User: What chemical problem does this SH3 domain-containing protein from Umezawaea pose for a nanobody?

Target: MRIAKTAIAVGLATGVLLGGAAQAQAQDEVAAKSWFYRVTTWHDATVRSCPATACAVDQEFPLMAAGKTNTASCWLHGETVTDLGYTNDVWVKLERGDNVAKYVSAVYLVGDEYGNIPADSVCAP

Starting nanobody: EVKLVESGGGLVQPGGSLRLSCAASGSISDFQLIGWYRQTPGKQRDLVADIIGDGSIDYGDSVKGRFTISRDNTKNTVYLQMNSLKPEDTAVYYCYGYLPFSDPYWGQGTQVTVSS

The predicted pose of the binder on its target:
């Protein structure tokens, strides 16, 4: 079981303007768990049924075109993908409102090596 | 048990508008993802719109600019405002959402028919 050490802070807004938002960003109150994130492609990414390029392409949503945003829930290590001068073994699980697993390589995602998904939001085995 | 119940569907002429409502029996603010899918008979479901926990919104390409999703936490309701309706928008519209530690919840659907 993964236990998130970093919580998404639910700030306490105060009526005090003297940096009264310090409680709002209560720097360690990031205990609030986020289940979903937005990921954005910088290049076309094939949507796969598991985190490898040999996995079947999703029938309903086969391609996440460049510049598109989709909901994601977690990341995991999978096949290393080297393409267009970048290398990454991180794959991201997309959520599309069904129970069909969908993954894209994070090599095609804008942001850090996790596509801006928090490092502690690892997919369950 | 949480239930999602859609309403507001019906028959409308091309270019018209409808507003769908999805009422939750629990607190709508507890949903980490809530939104709308639609399905035409014999076809797979299409994303229409959703809202995730940080308040960000996504739309399906075919409805962007014409449809608007919103949430009223005090009424435990999510809305879909559908403008400039086209015959291609004819479908059953489903509300769906995710609560922590659960499978997704789906409503029963509401029919929207756009025809002249």
């Amino acid at each position: 079981m993964r236990i998130a050490k970093t919580a998404i802070a639910v700030g306490l807004a105060t009526g005090v303007l003297l940096g009264g938002a310090a409680q709002a960003q209560a720097q360690d109150e990031v205990a609030a768990k986020s289940w979903f994130y937005r990921v954005t492609t910088w290049h076309d990414a094939t949507v796969r049924s598991c985190p490898a390029t040999a996995c079947a392409v999703d029938q309903e949503f086969p391609l996440m075109a460049a510049g598109k945003t989709n909901t994601a829930s977690c990341w995991l290590h999978g096949e290393t993908v080297t393409d267009l001068g970048y290398t990454n073994d991180v794959w991201v699980k997309l959520e599309r409102g069904d129970n069909v697993a969908k993954y894209v390589s994070a090599v095609y995602l804008v942001g850090d090596e996790y596509g801006n998904i928090p490092a502690d939001s690892v997919c369950a085995p | 048990e949480v239930k999602l119940v859609e309403s507001g569907g019906g028959l409308v002429q091309p270019g018209g508008s409808l507003r769908l409502s999805c009422a939750a029996s629990g607190s709508i603010s507890d949903f980490q993802l809530i939104g709308w899918y639609r399905q035409t008979p014999g076809k797979q479901r299409d994303l229409v719109a959703d809202i995730i926990g940080d308040g960000s919104i996504d739309y399906g390409d075919s409805v962007k600019g014409r449809f608007t999703i919103s949430r009223d936490n005090t009424k435990n309701t999510v809305y879909l405002q559908m403008n400039s309706l086209k015959p291609e928008d004819t479908a059953v519209y489903y509300c769906y959402g995710y609560l922590p530690f659960s499978d997704p919840y789906w409503g029963q659907g509401t029919q929207v028919t756009v025809s002249s």

Reply: The site mixes greasy and charged surfaces. A binder has to cover the target's aromatic W35 and F36 while accommodating basic R38 and K68 and a largely acidic loop from E95 to N99. Numbering is sequential along each chain, not by an antibody scheme. All structures and outcomes here are computed, and none has been measured.

User: Is F to I at position 101, in the binder's CDR3, bad news for binding?

Reply: Neither good nor bad, by prediction. F101 rests against the target's W35, while isoleucine finds no lasting contact, so that ring seems to contribute little. The starting design remains the running best.

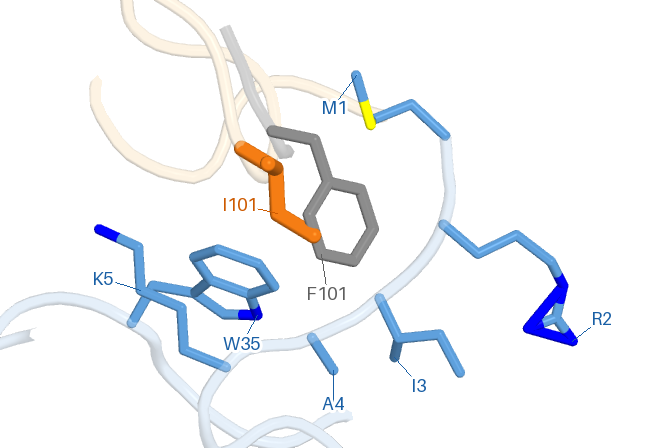
F to I at position 101 with target W35 and M1 to K5, the old binder laid onto the new pose (old side chain gray, new orange, target blue). Throughout, dashed lines are the polar contacts of just the one model drawn; the text counts only contacts that most of the models share.

User: What's the verdict on I to T at position 52, in CDR2?

Reply: Unfavorable: weaker predicted binding. I52 lies against the target's F36, Y37 and R38, and with threonine the binder cannot be placed reliably. A smaller, more polar side chain probably covers that patch poorly.

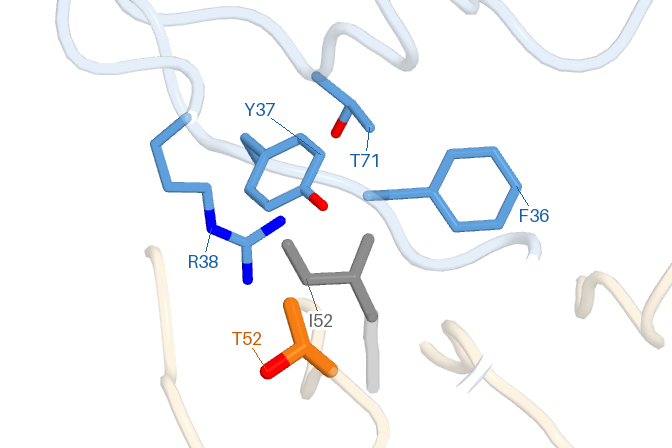
I to T at position 52, with target F36, Y37, R38 and T71.

User: Does Q to L at position 32, in CDR1, bind more tightly or more loosely than the running best?

Reply: Neither; it is predicted to bind about as well. Both side chains touch the target's W35 and F36, suggesting that glutamine's amide is dispensable. Q32 stays.

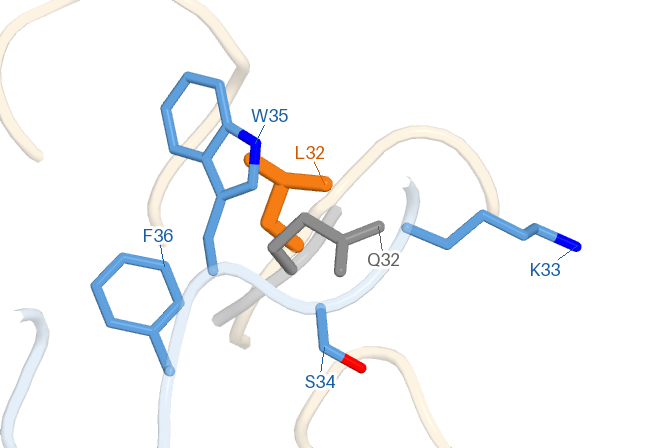
Q to L at position 32, with target K33 to F36.

User: Would you keep or drop L to F at position 33, also in CDR1?

Reply: Drop it; predicted binding suffers. L33 sits against the target's F36, but the variant has no dependable binding pose. A rigid, larger ring may not fit where leucine does.

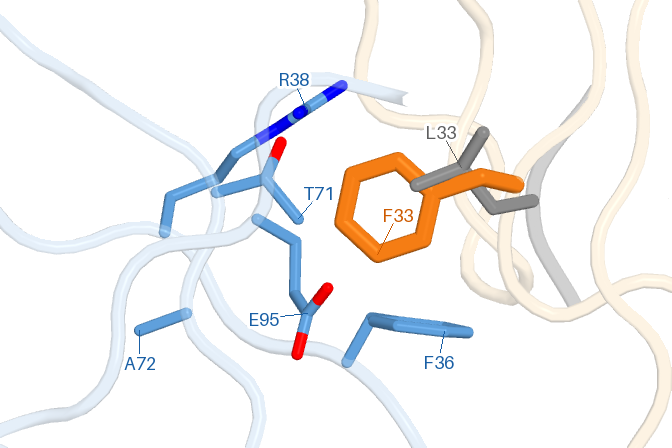
L to F at position 33, laid onto the earlier pose, with target F36, R38, T71 and E95.

User: Would F to W at position 101 give me a better binder?

Reply: No, an equivalent one by prediction. Tryptophan meets the target's W35 as phenylalanine does, though the binder shifts position. Extra aromatic surface apparently buys nothing, and F101 stays.

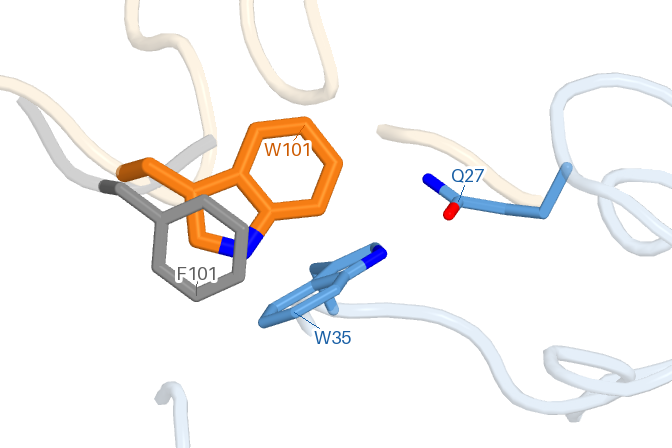
F to W at position 101, the old binder laid onto the new pose, with target Q27 and W35.

User: Would you expect Q to L at position 32 plus I to T at position 52 to help engagement?

Reply: No, the pair is predicted to hinder it. The original residues flank the target's W35 to R38 stretch, and the variant cannot be placed with confidence. Since L32 alone is neutral and T52 alone is harmful, threonine is the likely cause.

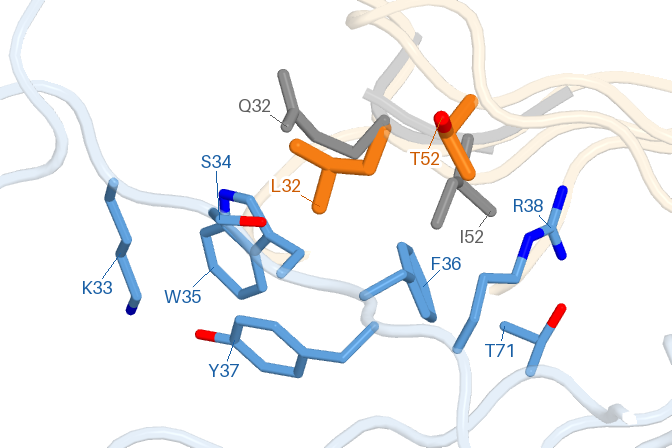
Q to L at position 32 and I to T at position 52, laid onto the earlier pose, with target W35 to R38.

User: Is P to G at position 100, in CDR3, bad news?

Reply: No, the prediction is good news, and this becomes the running best. Proline leans on the target's W35, whereas glycine only grazes W35 and F36. The binder's F101, however, now reaches the target's F36 and S73. A freer backbone may let the loop settle better.

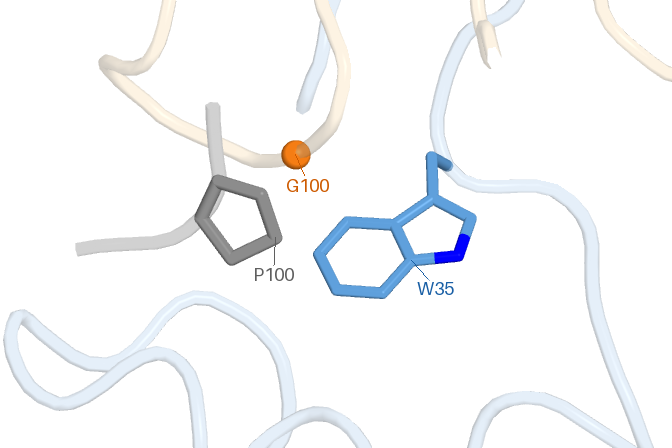
P to G at position 100, with target W35.

User: What's the verdict on S to D at position 56, in CDR2?

Reply: Favorable: stronger predicted binding, so it is carried forward. The backbone hydrogen bond with the target's R38 persists, and aspartate adds a salt bridge, plausibly the source of the gain. Elsewhere, binder Y98 gains contact with target E95, while binder Y96 and F101 lose target G97 and F36, respectively.

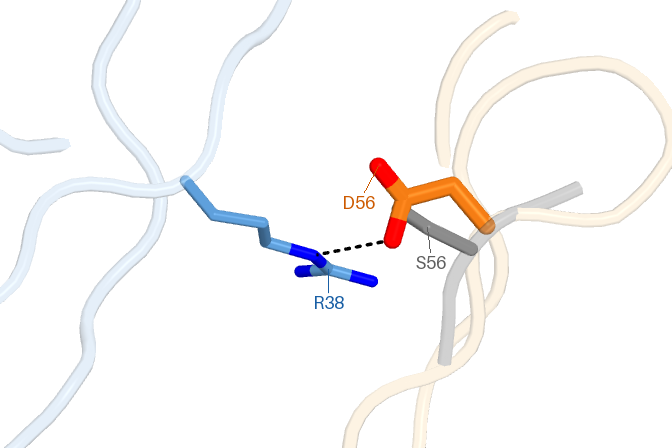
S to D at position 56, with target R38.

User: Does G to M at position 100 bind more tightly or more loosely?

Reply: More loosely, by prediction. Methionine makes fuller contact with the target's W35 than glycine does, but binder P104 loses target N99. Adding a side chain may disturb the loop more than it helps.

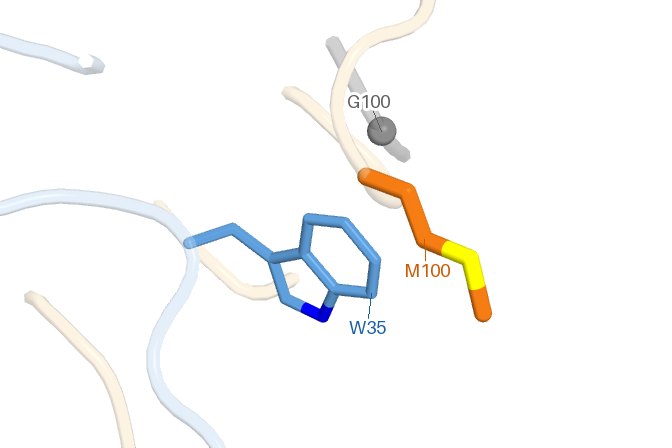
G to M at position 100, with target W35.

User: Keep or drop I to Y at position 57, in CDR2?

Reply: Drop it; modelled binding weakens. Either residue only brushes the target's R38. Binder Y37 loses target R96 and binder Y98 loses target E95, but the local contacts do not explain why.

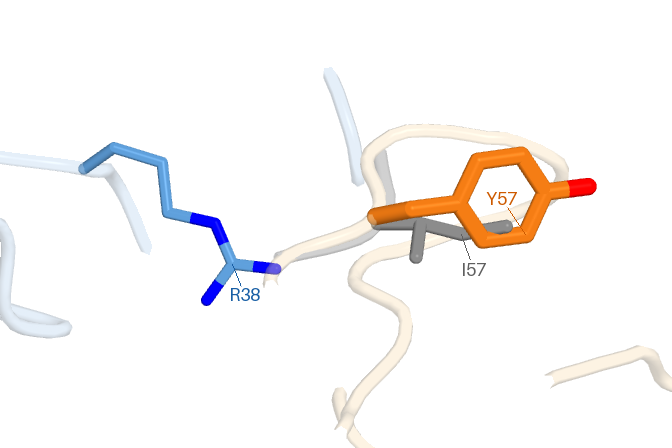
I to Y at position 57, with target R38.

User: Would G to N at position 100 give me a better binder?

Reply: No, a worse one is predicted. Glycine skims the target's W35 and F36, asparagine holds no stable contact, and binder P104 again loses target N99. With proline, methionine and asparagine all trailing glycine, the loop seems to need flexibility or room here.

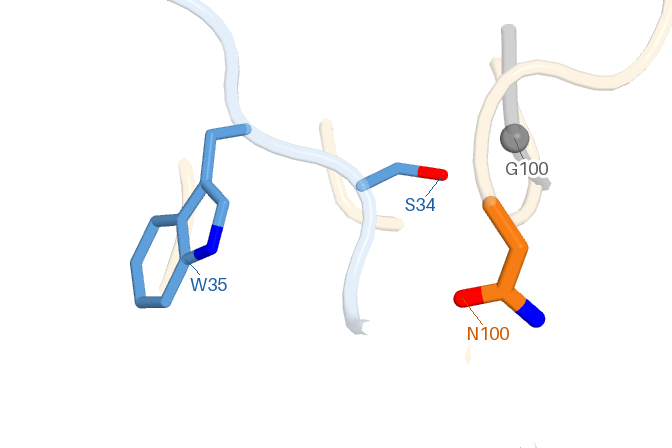
G to N at position 100, with target S34 and W35.

User: Would you expect Q to S at position 32 to help?

Reply: No, it is expected to hinder engagement. Serine still touches the target's W35 and F36, but binder Y98 and P104 lose target E95 and N99, respectively. Because leucine is tolerated, side-chain size probably matters more than polarity.

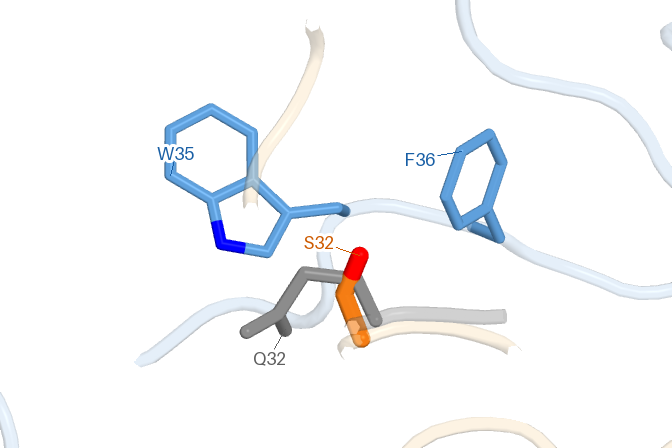
Q to S at position 32, with target W35 and F36.

User: Is F to E at position 101 bad news?

Reply: No, it is predicted to be good news, giving a new running best. Glutamate keeps contact with the target's W35 but gives up S73, and binder P104 loses target N99. Meanwhile, the binder's framework R45 gains contacts with target E60 and D98 and a hydrogen bond to the R96 backbone. Glutamate forms no salt bridge, so the benefit may be indirect.

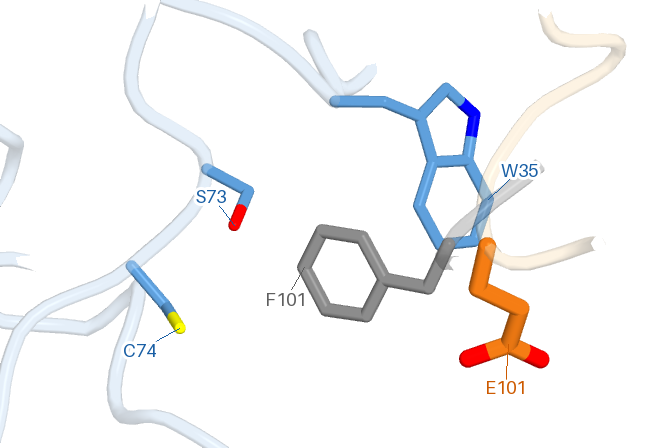
F to E at position 101, with target W35, S73 and C74.

User: What's the verdict on E to W at position 101 with P to K at position 104, both in CDR3?

Reply: Strongly unfavorable: much weaker predicted binding. Tryptophan touches the target's W35, as glutamate does. Lysine trades proline's packing against target G97 and D98 for hydrogen bonds to N99 and the D98 backbone, while binder R45 loses its new contacts. The blame cannot be divided between the mutations.

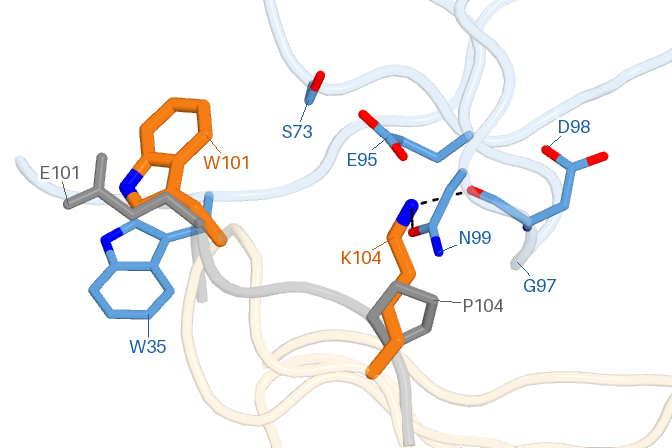
E to W at position 101 and P to K at position 104, with target W35, E95 and G97 to N99.

User: Does P to R at position 104 alone bind more tightly or more loosely?

Reply: Far more loosely, by prediction. Arginine replaces proline's packing with hydrogen bonds to the target's N99 and D98 backbone, but forms no salt bridge. Binder Q44 gains target E60, yet binder R45 loses target E60 and R96, and binder Y98 loses its hydrogen bond to target G97. The long, charged side chain may not fit these surroundings.

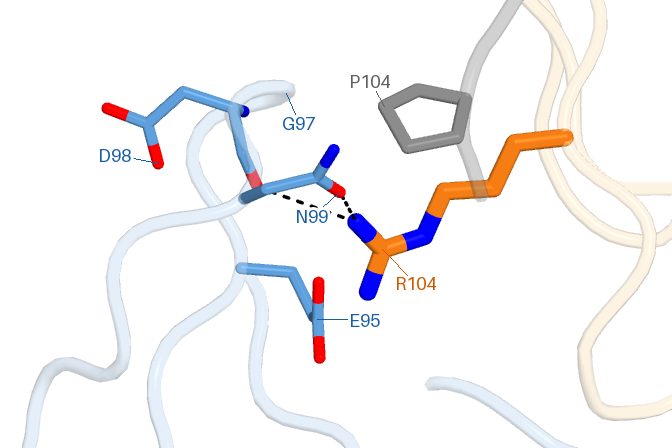
P to R at position 104, with target E95 and G97 to N99.

User: Keep or drop Y to N at position 98, in CDR3, together with P to R at position 104?

Reply: Keep both; predicted binding improves, making this the running best. Asparagine retains tyrosine's contact with the target's F36 and hydrogen bond to E95, but leaves G97. Arginine now packs against target G97 and D98 as proline does, hydrogen-bonds to D98 and N99, and forms a salt bridge with E95. Binder Y96 also bonds to E95, and Q44 meets target E60 as R45 leaves it. Removing the tyrosine ring plausibly makes room for arginine, though N98 is never tested alone.

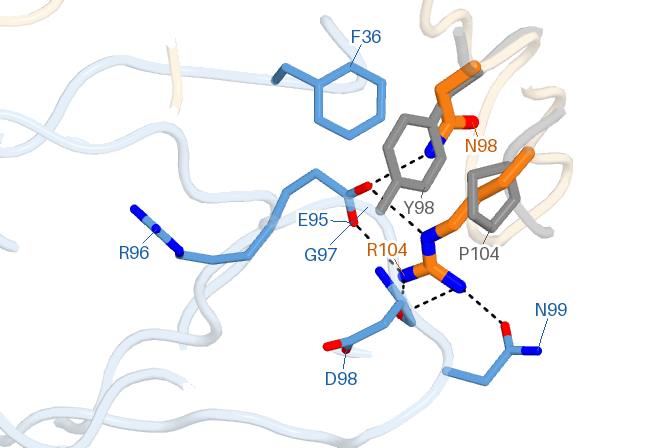
Y to N at position 98 and P to R at position 104, with target F36 and E95 to N99.

User: Which design is best overall?

Reply: That one, with a confidently modelled interface and far better predicted binding than the start. It carries the mutations to D56, N98, G100, E101 and R104.

Final nanobody: EVKLVESGGGLVQPGGSLRLSCAASGSISDFQLIGWYRQTPGKQRDLVADIIGDGDIDYGDSVKGRFTISRDNTKNTVYLQMNSLKPEDTAVYYCYGNLGESDRYWGQGTQVTVSS

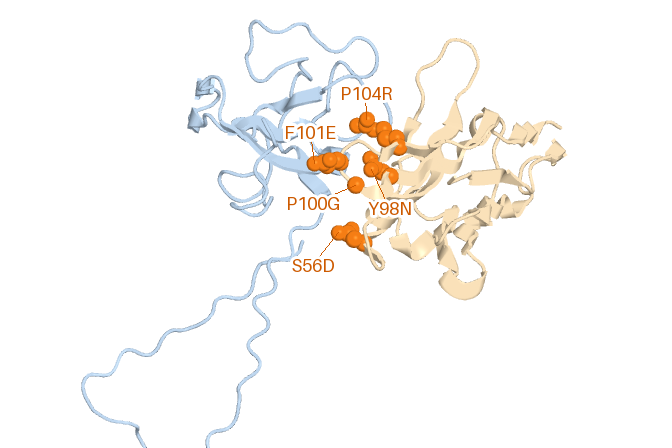
The whole final complex, with the target pale blue, the binder pale orange and the side chains that differ from the start as orange spheres.

User: So what does this target want from a binder?

Reply: Against the target's W35 to R38 stretch, the predictions favor medium-sized side chains: glutamine or leucine at binder position 32, leucine at 33 and isoleucine at 52. They favor acids facing the basic residues, with binder D50 and D56 at target R38 and binder D61 at target K68, though only position 56 is tested. In CDR3, they favor glycine at 100, glutamate at 101, and arginine at 104 paired with asparagine at 98 to engage the target's E95 loop.

They disfavor shrinking binder position 32 to serine or 52 to threonine, adding rings at 33 or 57, replacing G100, and placing a long basic residue at 104 while Y98 remains.